Designing a minibinder against a Serratia tetratricopeptide repeat protein

The target is a tetratricopeptide repeat protein from Serratia, or possibly one domain of it. Its binding site is a mostly helical surface, where a hydrophobic patch is bordered by polar and charged side chains.

Target sequence: MNLAGHCQAEHGSSPVAECIRQFETAARQGNAQAQLMLARWYQTQPAGEKTALSWLQKAAAQGEPAALALMARRHETGNGVEPSPAIARREYRQSAALGNPQAQRWLAEHSEGTEKLMWYQKAAQVGDVAAQRWLS

Starting minibinder, 76 residues: MDDRDRDRIRRLFDRYAREIARLLKKRGLSPDIARYLVRLFLRDMELNLERDPDFDVEDYVRDIVNAIRSVFGPRR

Here is the predicted structure of the unmutated complex.
């Protein structure tokens, strides 16, 4: 049972459903943060995986850094999309360039030489614990 | 996800709770939605922590709060 259904049973009307509808309105109008939030929410819902992917793709297409990193993970693992290491690396590079620490750490782990050091330094600067350990 | 992680997530949302409640109230929505959203996303956080012990819970909570600010805040 989804959380919205549980809320209705306990409280009558569903204020979460109304809140989600307002996020959907903003997302349809192009709000990338609303699109990312809906992607995360629909991923928790029964039969919501395709809807989650659709919103995630829209947020990533607008350059939302966390959405780019999540799409990169999907292309890396083949979750809901055809696996593609090349697309995953490109998406991780875009996300990392915009400051996403998970993408920066991923590039550090999958690069060599001076590029590896550079990405670990960037991830550590924004608080990534694994990057801080690697540099210490 | 253990009870320490659940308590940390609740404390993170509690840090923003007054702001979120105020923003929701200005739009005619129940201020209790903030706590309900915490419960809604707990399952997703549990899965992420099982797969990646270094998963950044603070970034996740910040993303949710920023979405609420973007949709319900004073900016258009």

All structures and binding effects described here are computed, and none is measured. At the start, binder helices 2 and 3 cover target Cys19, Phe23, Met37 and Trp41, while binder Asp63 forms a salt bridge with target Arg40. Each design makes substitutions in the template, meaning the best binder so far, and is compared with it.

1. Q: What do L37Y in helix 2 and I64V in helix 3 do to the starting binder? A: The design is predicted to bind far better and becomes the template. Leu37 has no stable contact, whereas Tyr37 hydrogen-bonds to target His6 and lies against His6, Cys7, Cys19 and Phe23. Val64 only grazes target Met37, replacing an isoleucine with no lasting partner. The binder shifts, and its Leu29 and Ile33 lose their earlier contacts. Tyrosine's large ring and hydroxyl plausibly suit this partly polar surface, though neither substitution is tested alone.

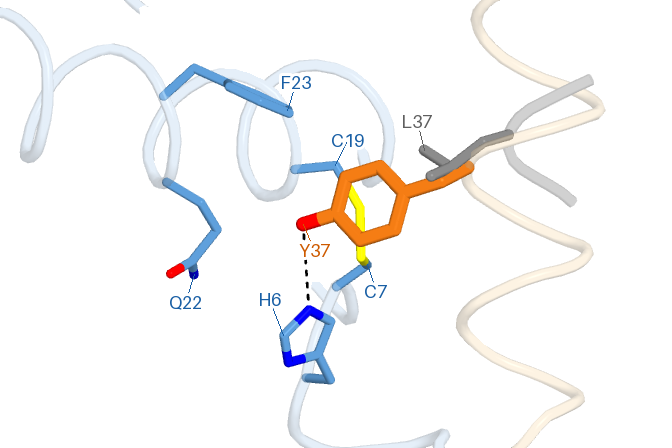
L37Y near target His6, Cys7, Cys19, Gln22 and Phe23, with the old binder overlaid on the new pose, the old side chain gray, the new one orange and target residues blue. Here and below, any dashes link polar atoms that lie close in one sampled model; the description keeps to bonds found in a majority of the models.

2. Q: How does helix 3 take A67Y and I68Y? A: This design underperforms badly in silico. In the template, Ala67 sits against target Phe23, Gln33 and Met37, and Ile68 also meets that phenylalanine. The variant cannot be placed reliably, so crowding by the two rings is only an inference.

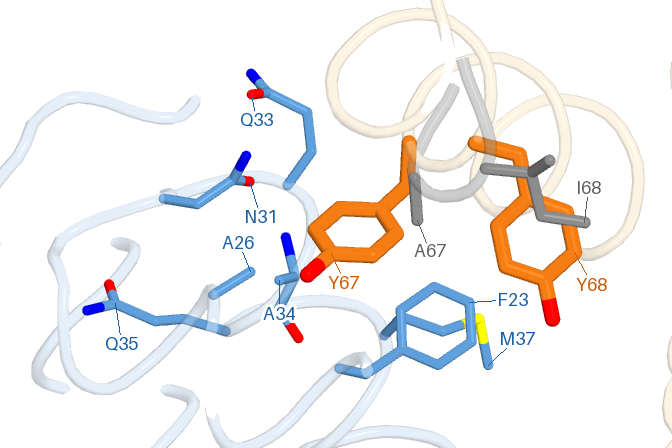
A67Y and I68Y overlaid on the template's pose, near target Phe23, Gln33 and Met37.

3. Q: What follows from R43L in helix 2 and F72K in the loop after helix 3? A: Predicted binding is far worse. Phe72 normally rests on target Gln22 and Phe23, and binder Arg43 has no regular partner. The variant docks differently, with Lys72 at target Glu82 and Leu43 at target Gln94. A charge beside the hydrophobic patch may disfavor the old pose, or the added leucine may favor another.

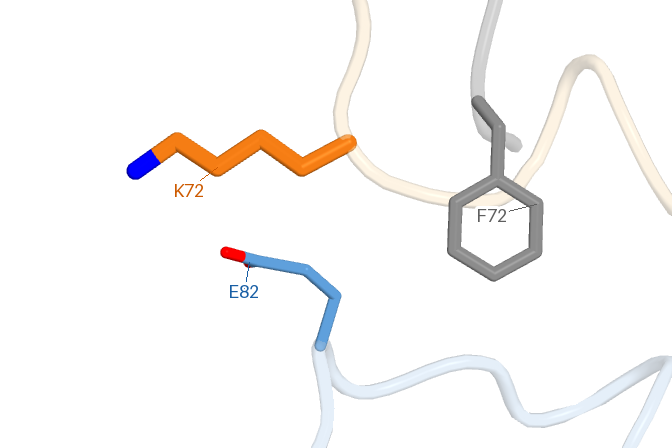
F72K beside target Glu82, with the old binder overlaid on the new pose.

4. Q: What about N66T and V71S, both in helix 3? A: The pair is predicted to bind far worse, and no dependable pose emerges. Template Asn66 merely brushes target Gln33, but Val71 nestles against target Phe23 and Ala26. A small, polar serine would probably give up that hydrophobic packing.

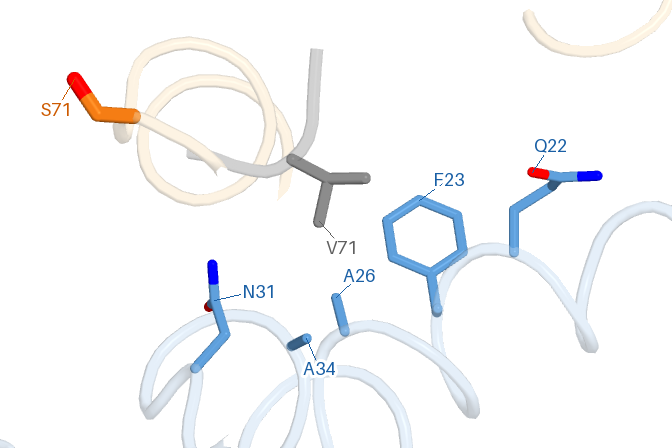
V71S overlaid on the template's pose, near target Phe23, Ala26 and Ala34.

5. Q: How do V64N and A67R in helix 3 compare with the template? A: They underperform it by a wide margin in silico. Val64 lightly touches target Met37, and Ala67 faces target Phe23, Gln33 and Met37. The new contacts are uncertain, but burying an amide and a charge against this largely nonpolar surface is likely to be costly.

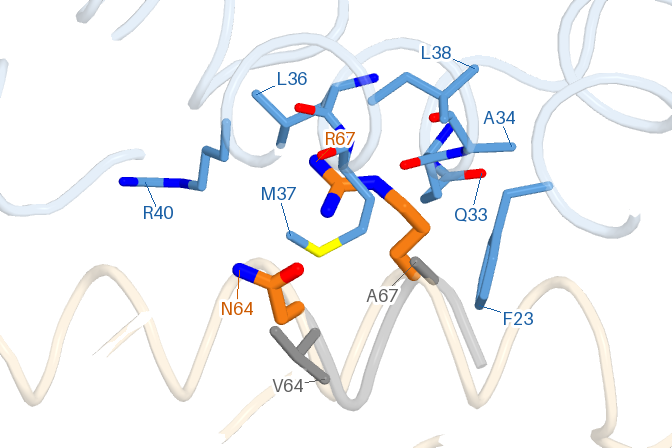
A67R and V64N overlaid on the template's pose, near target Phe23, Gln33, Met37 and Arg40.

6. Q: What happens with F55Y, in the loop before helix 3, and V71L within that helix? A: The design is predicted to bind far worse and has no trustworthy pose. Template Phe55 just reaches target Arg40, while Val71 fits against target Phe23 and Ala26. Leucine is hydrophobic too, so its length or branching may be the problem, although Tyr55 could contribute.

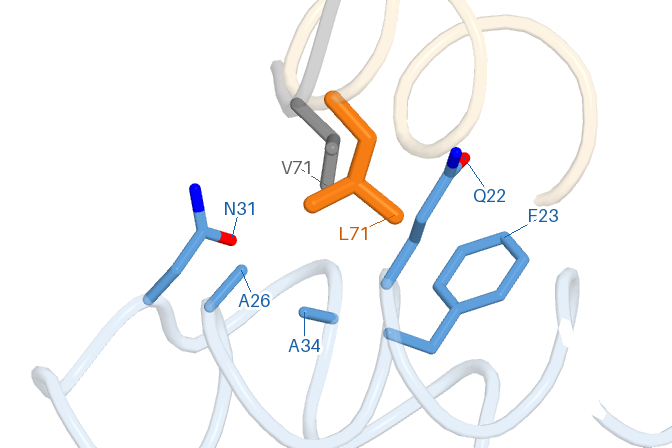
V71L among target Gln22, Phe23, Ala26, Asn31 and Ala34.

7. Q: Where do Y36F in helix 2 and V71D in helix 3 lead? A: Modelled binding is far worse, with no convincing placement. Tyr36 lies on target Cys7 and Cys19, and phenylalanine keeps its ring. Aspartate is the more drastic change, since it would put a charge where Val71 meets target Phe23 and Ala26, making it the likelier cause.

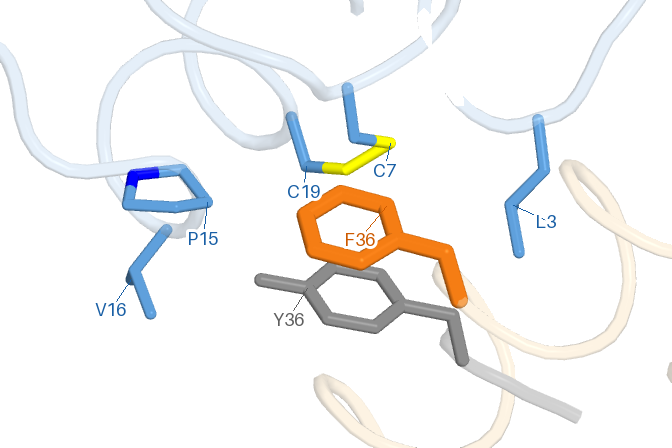
Y36F overlaid on the template's pose, near target Cys7, Pro15 and Cys19.

8. Q: What is the effect of D32W in helix 2 with F72M in the terminal loop? A: The design underperforms in silico. Asp32 skims target Leu3, whereas Trp32 leans on target Gln8. Met72 keeps the phenylalanine's contacts with target Gln22 and Phe23. Elsewhere, binder Arg51 loses target Thr44, which may matter, but the contacts offer no clear explanation.

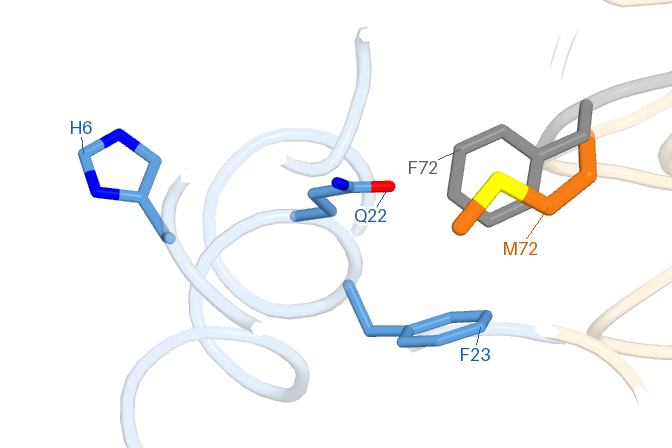
F72M beside target His6, Gln22 and Phe23.

9. Q: How does the binder fare with I33V in helix 2 and N66F in helix 3? A: It is predicted to bind far worse. Ile33 touches target Leu3 and His6, and the shorter valine retains only the histidine. Phe66 presses on target Gln33, which Asn66 scarcely reaches. These modest differences do not explain so large a drop.

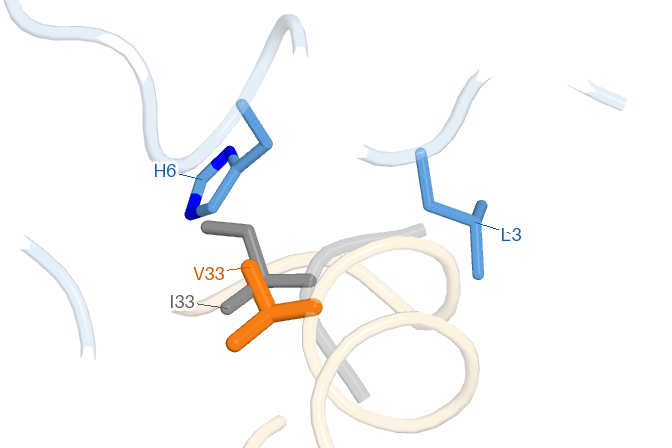
I33V beside target Leu3 and His6.

10. Q: What comes of D32L in helix 2 and Y60E in helix 3? A: In silico, the design underperforms heavily and cannot be positioned with confidence. Asp32 has only a glancing contact with target Leu3, while Tyr60 lies along target Arg40. Glutamate could in principle pair with arginine, but the ring's packing may be worth more here.

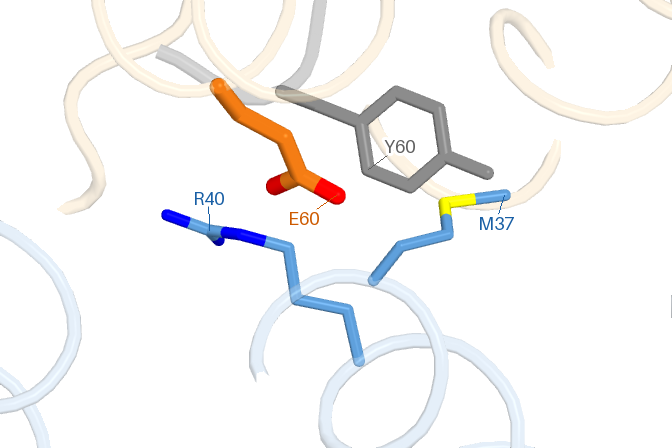
Y60E beside target Met37 and Arg40.

11. Q: What if F41E in helix 2 accompanies A67H in helix 3? A: Far worse binding is predicted, and the pose is unresolved. Phe41 covers target Phe23, Met37 and Trp41, and Ala67 shares the first two. Putting a carboxylate in this hydrophobic center probably hurts, though the histidine's part cannot be separated.

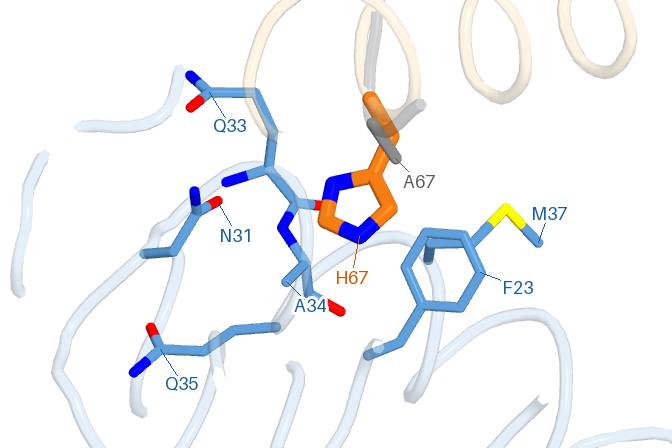
A67H overlaid on the template's pose, near target Phe23, Gln33 and Met37.

12. Q: How does helix 2 take Y36H and D44I? A: The design outperforms the template in silico and replaces it. His36 meets target Pro15, where Tyr36 meets target Cys7 and Cys19. Ile44 gives up the aspartate's hydrogen bond to target Thr44, keeps target Trp41 and adds target Arg40. Isoleucine plausibly suits the indole ring and the arginine's aliphatic stem. Other contacts rearrange too, with binder Leu40 gaining target Ile20 and binder Ala67 losing target Met37, so the credit remains undivided.

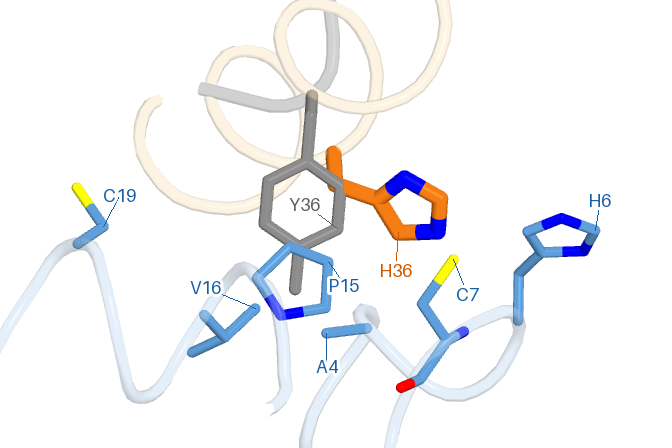
Y36H among target His6, Cys7, Pro15, Val16 and Cys19.

13. Q: What do Y37R and E46L, both in helix 2, do to this template? A: The variant is predicted to bind worse. Tyr37 now rests on target Pro15 and Cys19. Arg37 keeps the cysteine contact and hydrogen-bonds to target Gln22 and the Pro15 backbone, but binder Leu40 loses target Ile20 and binder Ala67 loses target Gln33. Position 46 stays off the interface. The new hydrogen bonds apparently do not make up for lost packing.

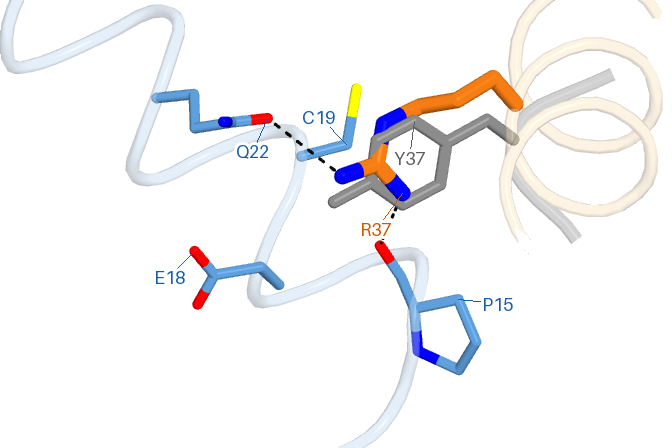
Y37R beside target Pro15, Glu18, Cys19 and Gln22.

14. Q: What about R35K in helix 2 with F72H in the terminal loop? A: Predicted binding is about the same, so the template stays. Neither residue at position 35 engages the target, and His72 drops the contacts of Phe72 with target Gln22 and Phe23. As the pose shifts, binder Tyr37 and Leu40 trade other contacts for target Phe23, perhaps compensating. Phe72 thus seems dispensable in this template.

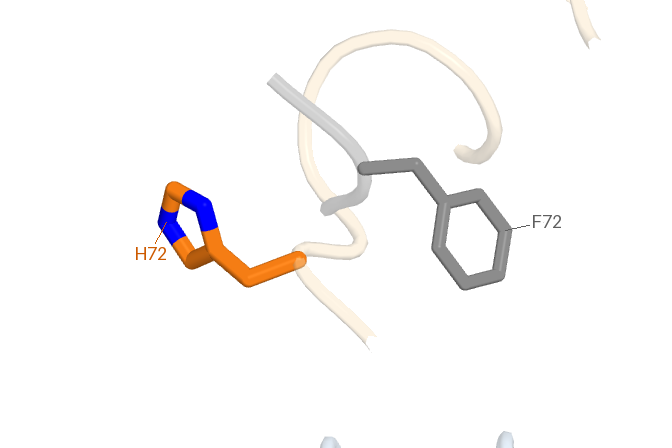
F72H with the old binder overlaid on the new pose and no target residue close enough to draw.

15. Q: What follows from F41Y and I44F in helix 2? A: The design underperforms severely in silico. Tyr41 keeps target Cys19 and Phe23 and hydrogen-bonds to target Gln22, but leaves target Met37. Phe44 retains target Trp41 while exchanging target Arg40 for Val16 and Ile20. The binder shifts, its His36 and Tyr37 losing target Pro15, which suggests that the bulkier pair unseats the helix.

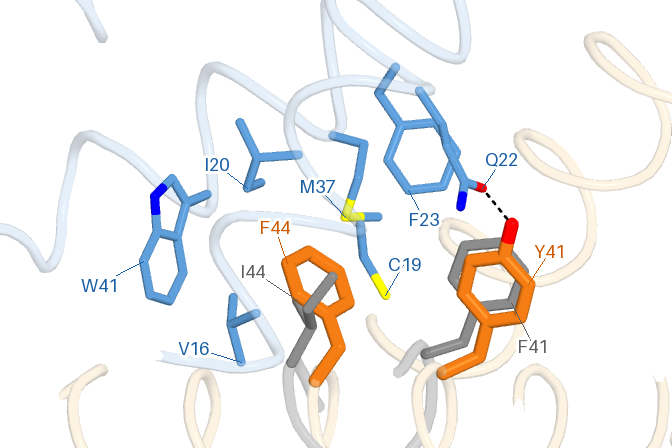
I44F and F41Y near target Val16, Ile20, Gln22, Phe23 and Trp41, with the old binder overlaid on the new pose.

16. Q: How do D32F in helix 2 and A67M in helix 3 fare? A: They roughly match the template in silico and are not kept. Phe32 reaches target Gln8, whereas Asp32 has no steady partner. Met67 touches target Phe23 and Gln33 just as alanine does. Position 67 can therefore hold a larger residue, perhaps because methionine is flexible and nonpolar.

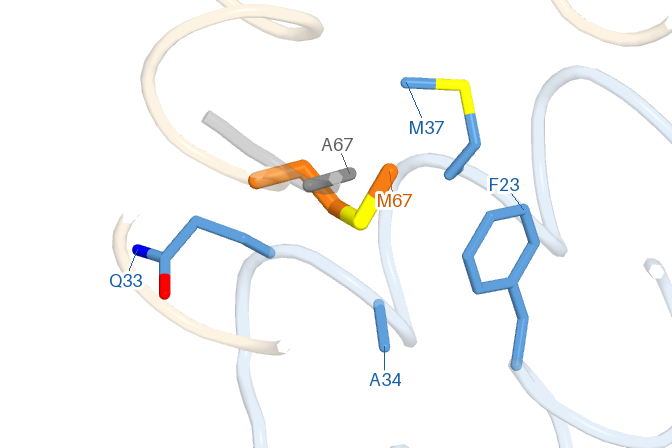
A67M beside target Phe23, Gln33, Ala34 and Met37.

17. Q: What happens with D32E in helix 2 and N66R in helix 3? A: This design is predicted to bind better, and both substitutions enter the template. Position 32 has no lasting contact before or after. Asn66 only brushes target Gln33, while the longer Arg66 forms a salt bridge with target Glu64. That pairing is a plausible cause, although the pose also shifts, bringing binder Tyr37 and Leu40 onto target Phe23.

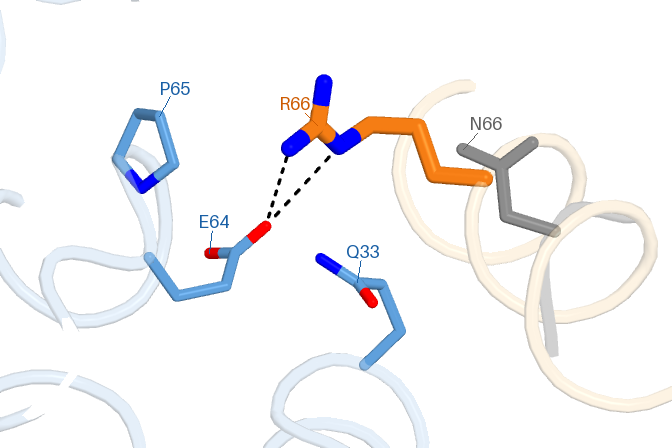
N66R beside target Gln33, Glu64 and Pro65.

18. Q: What is the effect of I33H and R39D in helix 2? A: Computed binding is essentially unchanged, and the template stands. Ile33 lies against target His6 and Cys7, whereas His33 contacts target His6 and Gln8 and hydrogen-bonds to the former. Position 39 has no consistent contact either way. This edge of the site seems to accept a polar side chain.

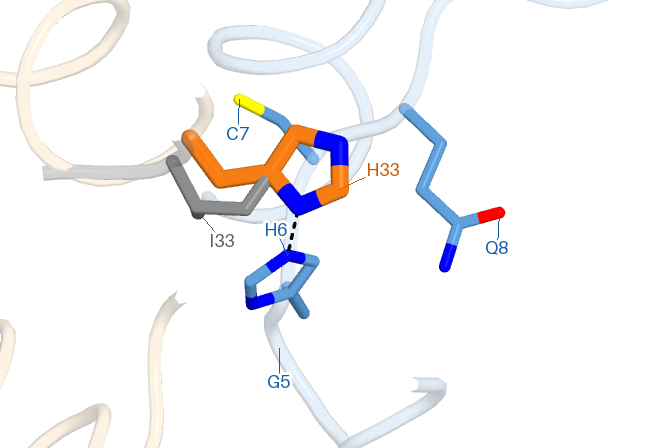
I33H beside target Gly5, His6, Cys7 and Gln8.

The best binder overall is design 17, which carries D32E, Y36H, L37Y, D44I, I64V and N66R. It is predicted to bind far better than the start, with a confidently modelled interface.

Final sequence: MDDRDRDRIRRLFDRYAREIARLLKKRGLSPEIARHYVRLFLRIMELNLERDPDFDVEDYVRDVVRAIRSVFGPRR

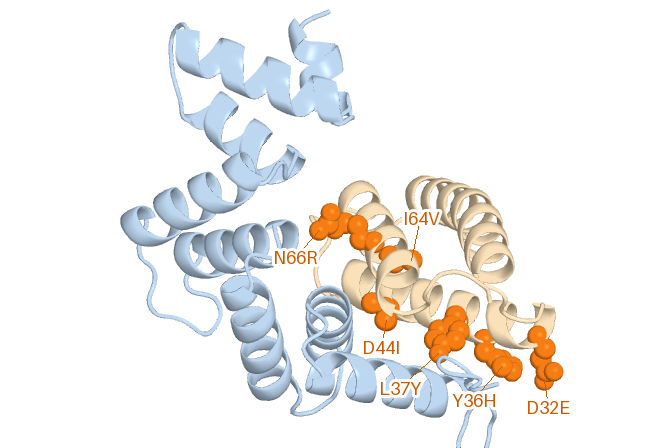
The whole final complex, with the target pale blue, the binder pale orange and side chains that differ from the start as orange spheres.

What does this target want from a binder? The predictions favor hydrophobic coverage of target Cys19, Ile20, Phe23, Met37 and Trp41. Binder helix 2 supplies it through aromatic Tyr37 and Phe41 and aliphatic Leu40 and Ile44, with Tyr37 also hydrogen-bonding to the backbone of target Gly5. On helix 3, they favor a compact Val71 against target Phe23, Ala26 and Ala34, an aromatic Tyr60 over target Met37 and Arg40, and alanine or methionine at position 67.

Around this core, the favored model matches charges. Binder Arg66 pairs with target Glu64, binder Arg51 with target Glu49, binder Asp56 with target Arg105, and binder Asp59 and Asp63 with target Arg40. Binder Ser70 adds hydrogen bonds to target Asn31 and Gln33.

The predictions argue against charges at binder positions 37, 41, 60, 67, 71 and 72, rings at 67 and 68, enlarging 41 and 44 together, and replacing Val71 with serine or leucine. Because the substitutions come in pairs, each warning is an inference. Overall, the predictions favor preserving the fit of the hydrophobic core and placing complementary charges at its rim.